Designing a minibinder for a bacterial OB-fold protein

The target is an OB-fold domain-containing protein from Burkholderiaceae, possibly a single domain of it.

Target sequence: MNKTIIACLLAAPAIAAYAQYTGPGAEAAATTVKQLLDAGKDDQHVVLRGHLVKRVSDEQYRFADNTGQVLVKIDHKRWPAGQPVSDASTVELTGKYDKEFVGTSTVKVDEIKVIQ

Starting binder, 77 residues: GKYIYIYVKDGNIYIETIEEKDGEVARDVIVHIPTDNPNIYLYIEKIYDIDGELANLVVQLITKEQAEKLIKKYERQ

Co-folded model of the target and the binder:
């Protein structure tokens, strides 16, 4: 079995230049929904970029990017003051992945930034 | 409110937990306990949005241990 790591010559999208450190204290790199659902760990800090597609309940929304959808929980106090957020807004969500062994996994959102 | 229904259908035991908000179903969880294989359970979870449309669906085969943890969790609510 070849254990050679396919060289990082992958045409993988470049992460923003200053977000390359991955050790302790690293800034969180953006994660796709598919990556999160496929390999995310409970309590993992995540940064997601995409859209809040629809309100599901008082504090729960369906979030989508180009790779998939995940439910997110947003406490009322997390919304940016004076800045409306709609399904057309591109947002960056920072939070923690709440992975369930059984049932629905969600992201608990700590911060919302409107990107455009 | 929360409602728990336990029923038998075609020789199988079902535990259904329904969470309602404002008179509408928000979450419906069914745990199916098959009589032929006591260590494998079917877990079905449906989450509905404010318009009553399905927002999320989970269907999983789970172990007896996982099902027992869920039942204990529901009993504490």
């Amino acid at each position: 079995m070849n254990k050679t790591i396919i060289a990082c010559l992958l045409a993988a999208p470049a992460i923003a230049a200053y977000a390359q450190y991955t050790g302790p204290g690293a800034e969180a790199a953006a994660t796709t929904v598919k990556q999160l659902l496929d390999a995310g760990k409970d309590d993992q800090h995540v940064v997601l970029r995409g859209h809040l597609v629809k309100r599901v309940s008082d504090e729960q929304y369906r979030f989508a990017d180009n790779t998939g959808q995940v439910l997110v929980k947003i406490d009322h106090k997390r919304w940016p003051a004076g800045q409306p957020v709609s399904d057309a807004s591109t947002v960056e969500l920072t939070g923690k992945y709440d992975k369930e062994f059984v049932g629905t996994s969600t992201v608990k959102v700590d911060e919302i930034k409107v990107i455009q | 409110g929360k409602y728990i229904y336990i029923y038998v259908k075609d020789g199988n035991i079902y535990i259904e937990t329904i969470e309602e908000k404002d008179g509408e179903v928000a979450r419906d969880v069914i745990v199916h306990i098959p009589t032929d294989n006591p260590n494998i359970y079917l877990y079905i979870e449906k989450i509905y949005d404010i318009d009553g449309e399905l927002a999320n669906l989970v269907v999983q085969l789970i172990t007896k241990e996982q099902a027992e943890k869920l039942i204990k969790k529901y009993e504490r609510q």

The target's site combines strand residues Lys54 to Ser57, Gln60, Arg62 and Leu71 with loop residue Asp58, helical His76 and a loop running through Phe101, Val102, Gly103 and Thr104. All structures and binding effects here are computational predictions rather than measurements. Each step changes the binder and is compared with the baseline, the best design so far.

1. Binder Val8, in strand 1, has no steady contact with the target. Would a V8I variant be expected to bind better or worse? Neither, it is predicted to bind about the same. Ile8 also stays clear of the target, so its extra methyl group probably has little to act on. The starting design remains the baseline.

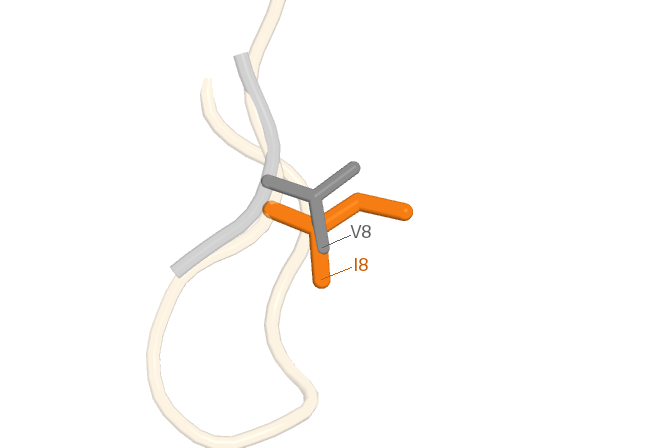
V8I with no target residue near enough to draw; close-ups show the old side chain in gray, the new one in orange and target residues in blue. Each close-up shows one of several predicted models, with close polar atoms joined by dashes; the description keeps to bonds found in a majority of the models.

2. In binder strand 4, Glu45 hydrogen-bonds to target Thr104, including its backbone, while Tyr48 grazes target Val56. Would swapping in E45P and Y48F be an upgrade? No, it is a large predicted downgrade, and the pair is dropped. The variant cannot be placed reliably on the target. Proline lacks glutamate's hydrogen-bonding group and tends to disrupt strands, which makes it the likelier cause, though the lost tyrosine hydroxyl may contribute.

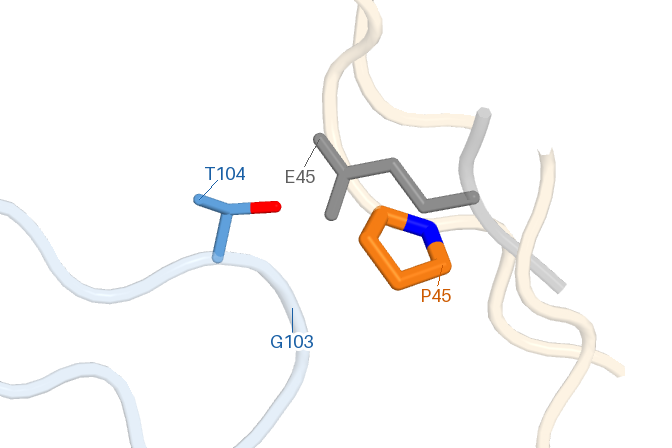
E45P near target Gly103 and Thr104, with the variant laid onto the earlier design's pose.

3. Binder loop residue Ile50 makes a backbone-to-backbone hydrogen bond with target Val56, and Leu70, in the binder's helix, only brushes target Val102. What outcome is expected from I50D with L70I? Binding is likely comparable, so the baseline stands. Asp50 keeps the backbone bond, which needs no particular side chain, and adds a salt bridge to target Arg55, while Ile70 rests against Val102. These added contacts bring no clear benefit.

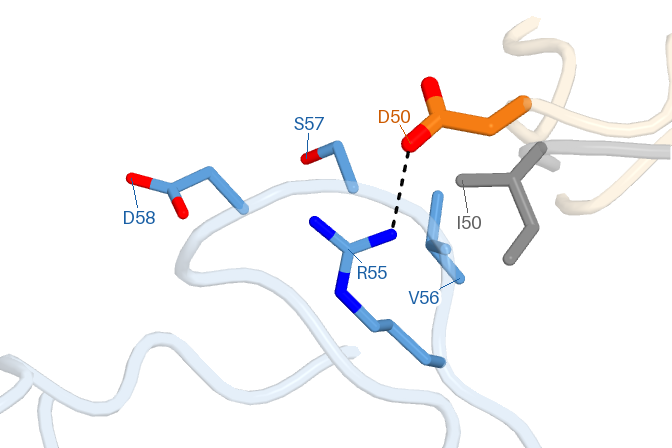
I50D beside target Arg55, Val56, Ser57 and Asp58.

4. Would L70F alone, replacing the binder leucine that skims target Val102, mature affinity? No, predicted affinity stays flat, and Leu70 remains. Phe70 finds no steady contact with the target, suggesting that this helix position is peripheral.

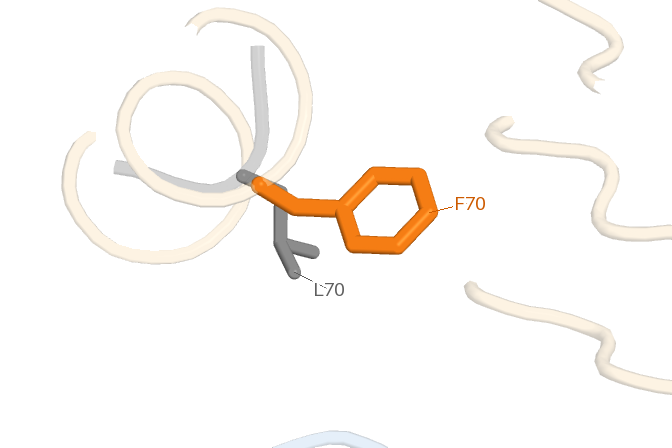
L70F, with the old binder laid onto the new pose and no target residue near enough to draw.

5. Binder Gln60, in strand 5, hydrogen-bonds to the backbone of target Phe101 and Gly103. Should Q60L bind better or worse? Worse; predicted binding drops, and the change is discarded. The modelled complex no longer has a dependable arrangement. Leucine's side chain cannot form hydrogen bonds, so it probably leaves the loop's backbone without a partner.

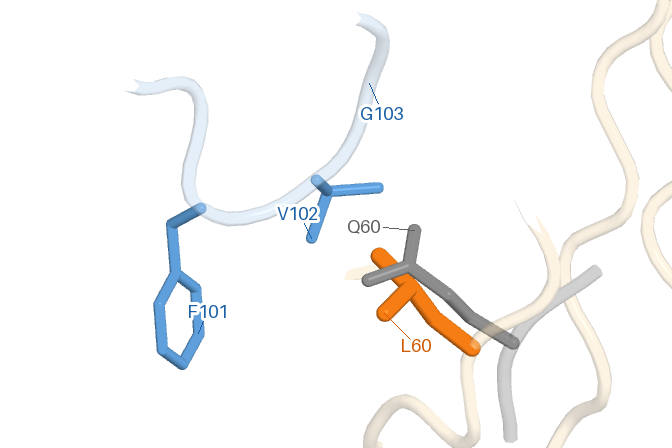
Q60L beside target Phe101, Val102 and Gly103.

6. Binder Ile33, in strand 3, makes no lasting target contact. Suppose I33K is swapped in: is that an upgrade? Yes, a predicted upgrade, and it becomes the baseline. Lys33 also stays off the target. Elsewhere, binder Val25 now meets target Gln60 and binder Ile50 meets target Arg55, while binder Asn56 loses touch with target Leu71. The effect is presumably indirect, and the contacts do not establish its cause.

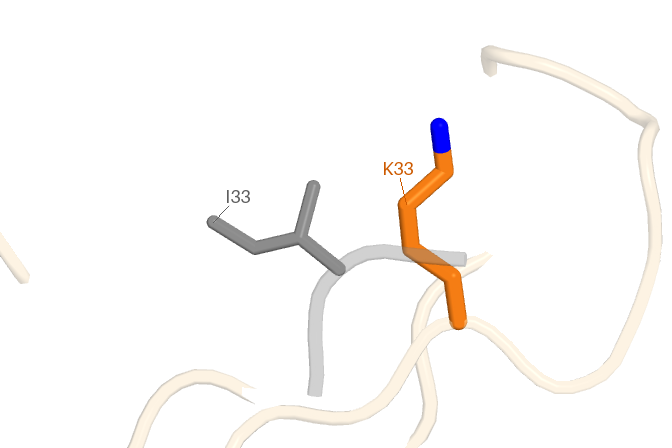
I33K, with no target residue near enough to draw.

7. In the binder loop between strands 4 and 5, Asp51 forms a salt bridge with target Lys54, while Leu54 has no steady target contact. How are D51N and L54Q expected to fare together? Binding is likely impaired, and neither is kept. Both new residues lack steady target contacts, and binder Ile47 and Ile50 lose their packing against target Leu71 and Arg55, respectively. Removing the charge opposite Lys54 is a plausible cause, but L54Q could also alter the loop.

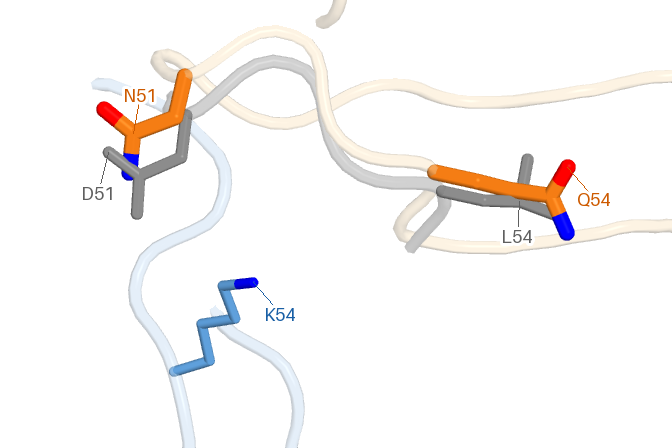
D51N and L54Q, shown with target Lys54.

8. Binder Asp28 and His32, both in strand 3, have no regular contact with the target. Would D28E with H32L count as affinity-maturing? Yes, predicted affinity rises greatly, and both join I33K in the baseline. Neither new residue engages the target, but binder Lys21 now lies against target Asp58 and forms a salt bridge with it, despite the like charge of binder Glu19 nearby. Binder Val25, Ile47 and Ile50 give up packing against target Gln60, Leu71 and Arg55, respectively. The pair may adjust how the binder's sheet sits, though neither change can be credited alone.

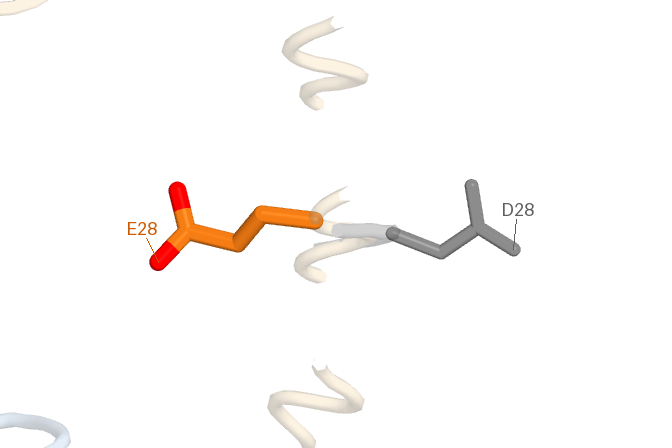
D28E, with the old binder laid onto the new pose and no target residue near enough to draw.

9. Binder Asn56, in strand 5, lies against target Leu71 and hydrogen-bonds to target Thr104. Is N56F expected to bind better or worse? Worse; modelled binding drops, so Asn56 stays. The ring spreads across target Arg62, Gln69, Val70 and Leu71, and binder Asp49 gains packing against target Lys54, but the bond from position 56 to Thr104 disappears. Broader contact apparently does not make up for that polar link.

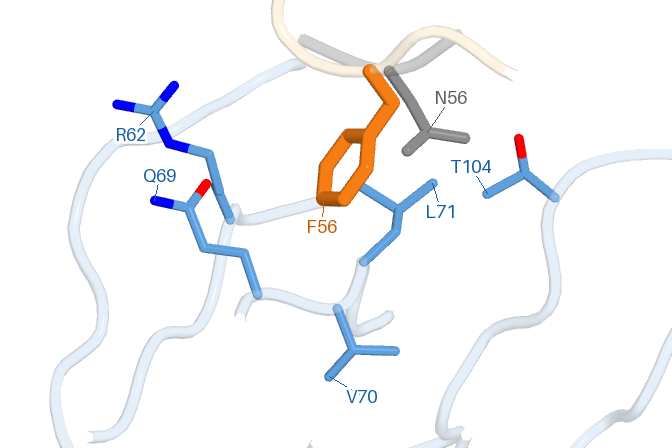
N56F among target Arg62, Gln69, Val70, Leu71 and Thr104.

10. Binder Ala26, in strand 3, touches target Ser57, and binder Val58, in strand 5, sits against target Gly103 and Thr104. Would A26W with V58Q be an upgrade? No, it is a predicted downgrade and is set aside. Trp26 reaches target Val56 as well as Ser57, and binder Glu19 is no longer close to target Asp58, but Gln58 retains only Gly103. Losing valine's fit against Thr104 may be responsible, as may tryptophan's bulk.

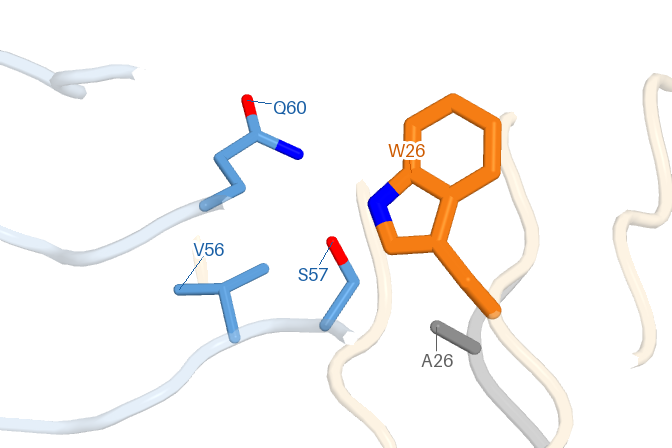
A26W beside target Val56, Ser57 and Gln60.

11. Binder Tyr48 lightly touches target Val56, and binder Asp51 pairs with target Lys54. What is the expected outcome of Y48R with D51L? Binding is likely much impaired, and the baseline holds. No trustworthy bound arrangement emerges. Removing an acid and adding a base probably suits this positively charged patch poorly. Both positions also changed in earlier unfavorable pairs, but neither is tested alone.

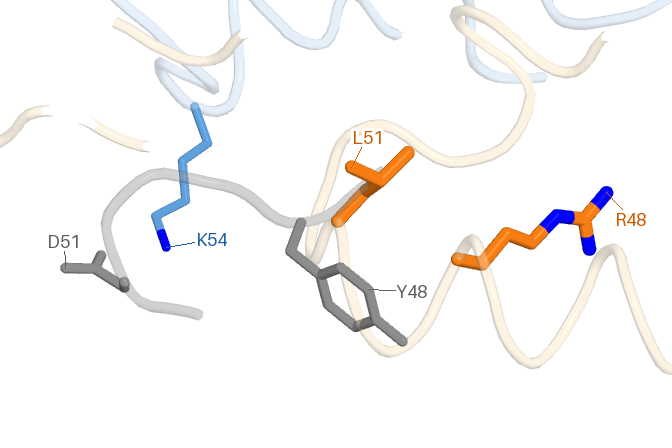
D51L and Y48R with target Lys54, the variant laid onto the earlier design's pose.

12. Binder Ile62, in strand 5, rests on target Val102. Would I62V mature affinity? No, computed affinity stays about level, and Ile62 is retained. The new valine still reaches Val102, and binder Ile47 regains contact with target Leu71. Either branched hydrophobic side chain seems adequate here.

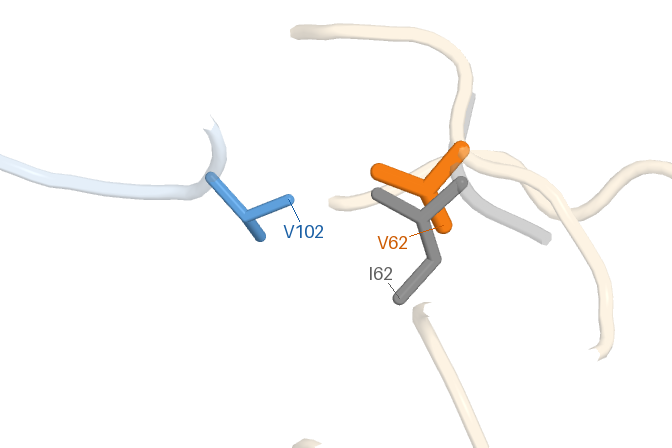
I62V beside target Val102.

13. Binder Ala55, in strand 5, nestles against target Val56. Should A55L bind better or worse? Much worse; predicted binding drops sharply, and alanine stays. Leu55 touches target Val56, Arg62 and Leu71 and makes a backbone hydrogen bond to Arg62. However, binder Asn56 loses target Leu71 and binder Val58 loses target Thr104. The larger side chain probably pushes the strand out of its close fit.

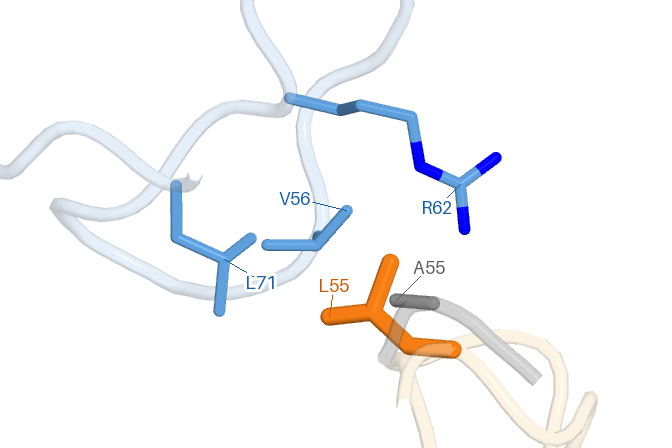
A55L among target Val56, Arg62 and Leu71.

14. Suppose that same alanine against target Val56 takes the change A55E: is that an upgrade? No, it is a predicted downgrade, milder than leucine's, and is not kept. Glu55 makes the same contacts as Leu55, plus salt bridges to target Lys54 and Arg62. Yet binder Asp51 and Glu53 lose their bridges to Lys54, and binder Val58 again leaves Thr104. Both replacements point to limited room, with favorable charge perhaps offsetting some of the cost.

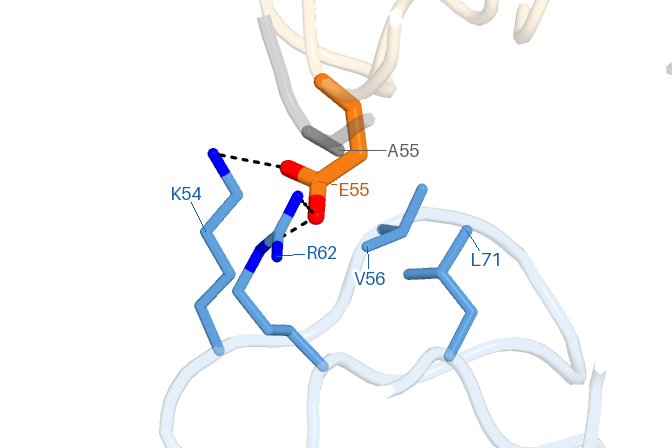
A55E among target Lys54, Val56, Arg62 and Leu71.

15. Binder Val58 covers target Gly103 and Thr104. What outcome is expected from V58S? Binding is likely impaired, so valine remains. Ser58 trades that packing for a hydrogen bond to Thr104, while binder Gln60 gains contact with target Val102. Together with step 10, this suggests that the spot prefers compact nonpolar packing to a polar side chain.

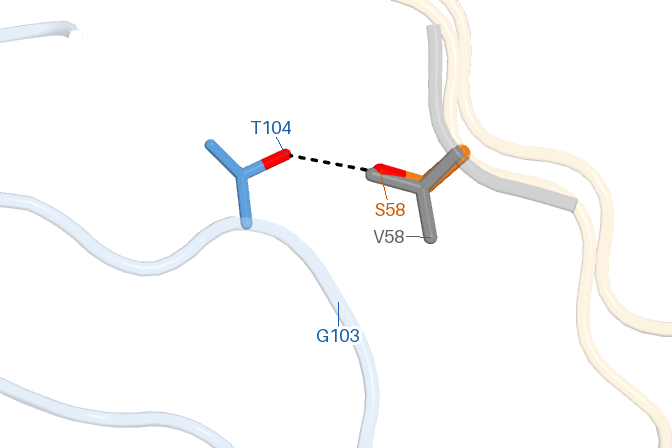
V58S beside target Gly103 and Thr104.

16. Binder Gln60 holds the backbone of target Phe101 and Gly103 through hydrogen bonds. Would Q60K be affinity-maturing? No, it severely erodes predicted affinity and is discarded. Lys60 only grazes Phe101, and binder Val58 loses both Gly103 and Thr104. Since leucine also fares poorly, the loop probably needs glutamine's amide, which can both donate and accept hydrogen bonds.

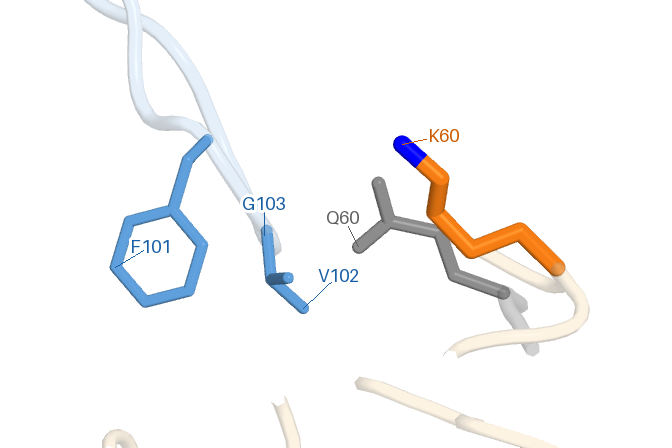
Q60K beside target Phe101, Val102 and Gly103.

The best design overall comes from step 8. It carries D28E, H32L and I33K and is predicted to bind far better than the start, with a confidently modelled interface.

Final sequence: GKYIYIYVKDGNIYIETIEEKDGEVAREVIVLKPTDNPNIYLYIEKIYDIDGELANLVVQLITKEQAEKLIKKYERQ

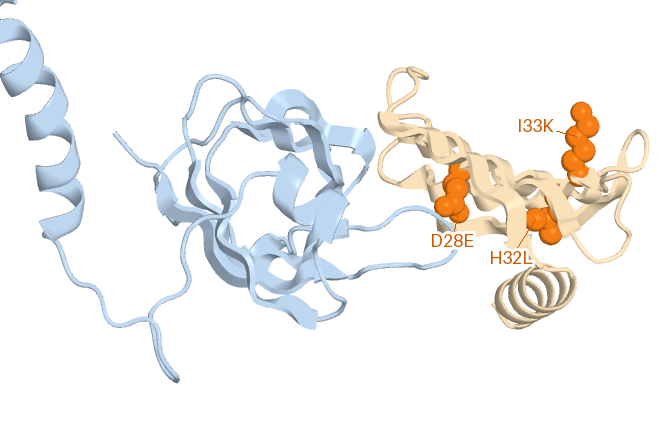
The whole final complex, with the target pale blue, the binder pale orange and side chains that differ from the start as orange spheres.

The predictions favor a binder that fits closely along the target's Phe101 to Thr104 loop. Single changes support glutamine at binder position 60 for backbone hydrogen bonds, asparagine at 56 for Thr104 and valine at 58 for nonpolar packing. Isoleucine or valine serves at 62. Binder Glu45 and Ile47 also engage Thr104, while binder Tyr43 and Gln66 help cover Val102, though their individual worth is untested.

Along the target's strand, the modelled interface places binder Asp49, Asp51 and Glu53 around Lys54, binder Glu24 opposite Arg55 and binder Lys21 opposite Asp58. Target Val56 takes a backbone hydrogen bond from binder position 50 and favors a small alanine at binder position 55.

The predictions argue against bulk at binder positions 55 and 56, polar replacements at 58 and loss of the amide at 60. With less certainty, they also disfavor proline at 45 and removing the acid at 51. Extra contacts alone are a poor guide: the predicted gains all come from strand 3 changes that make no steady contact with the target.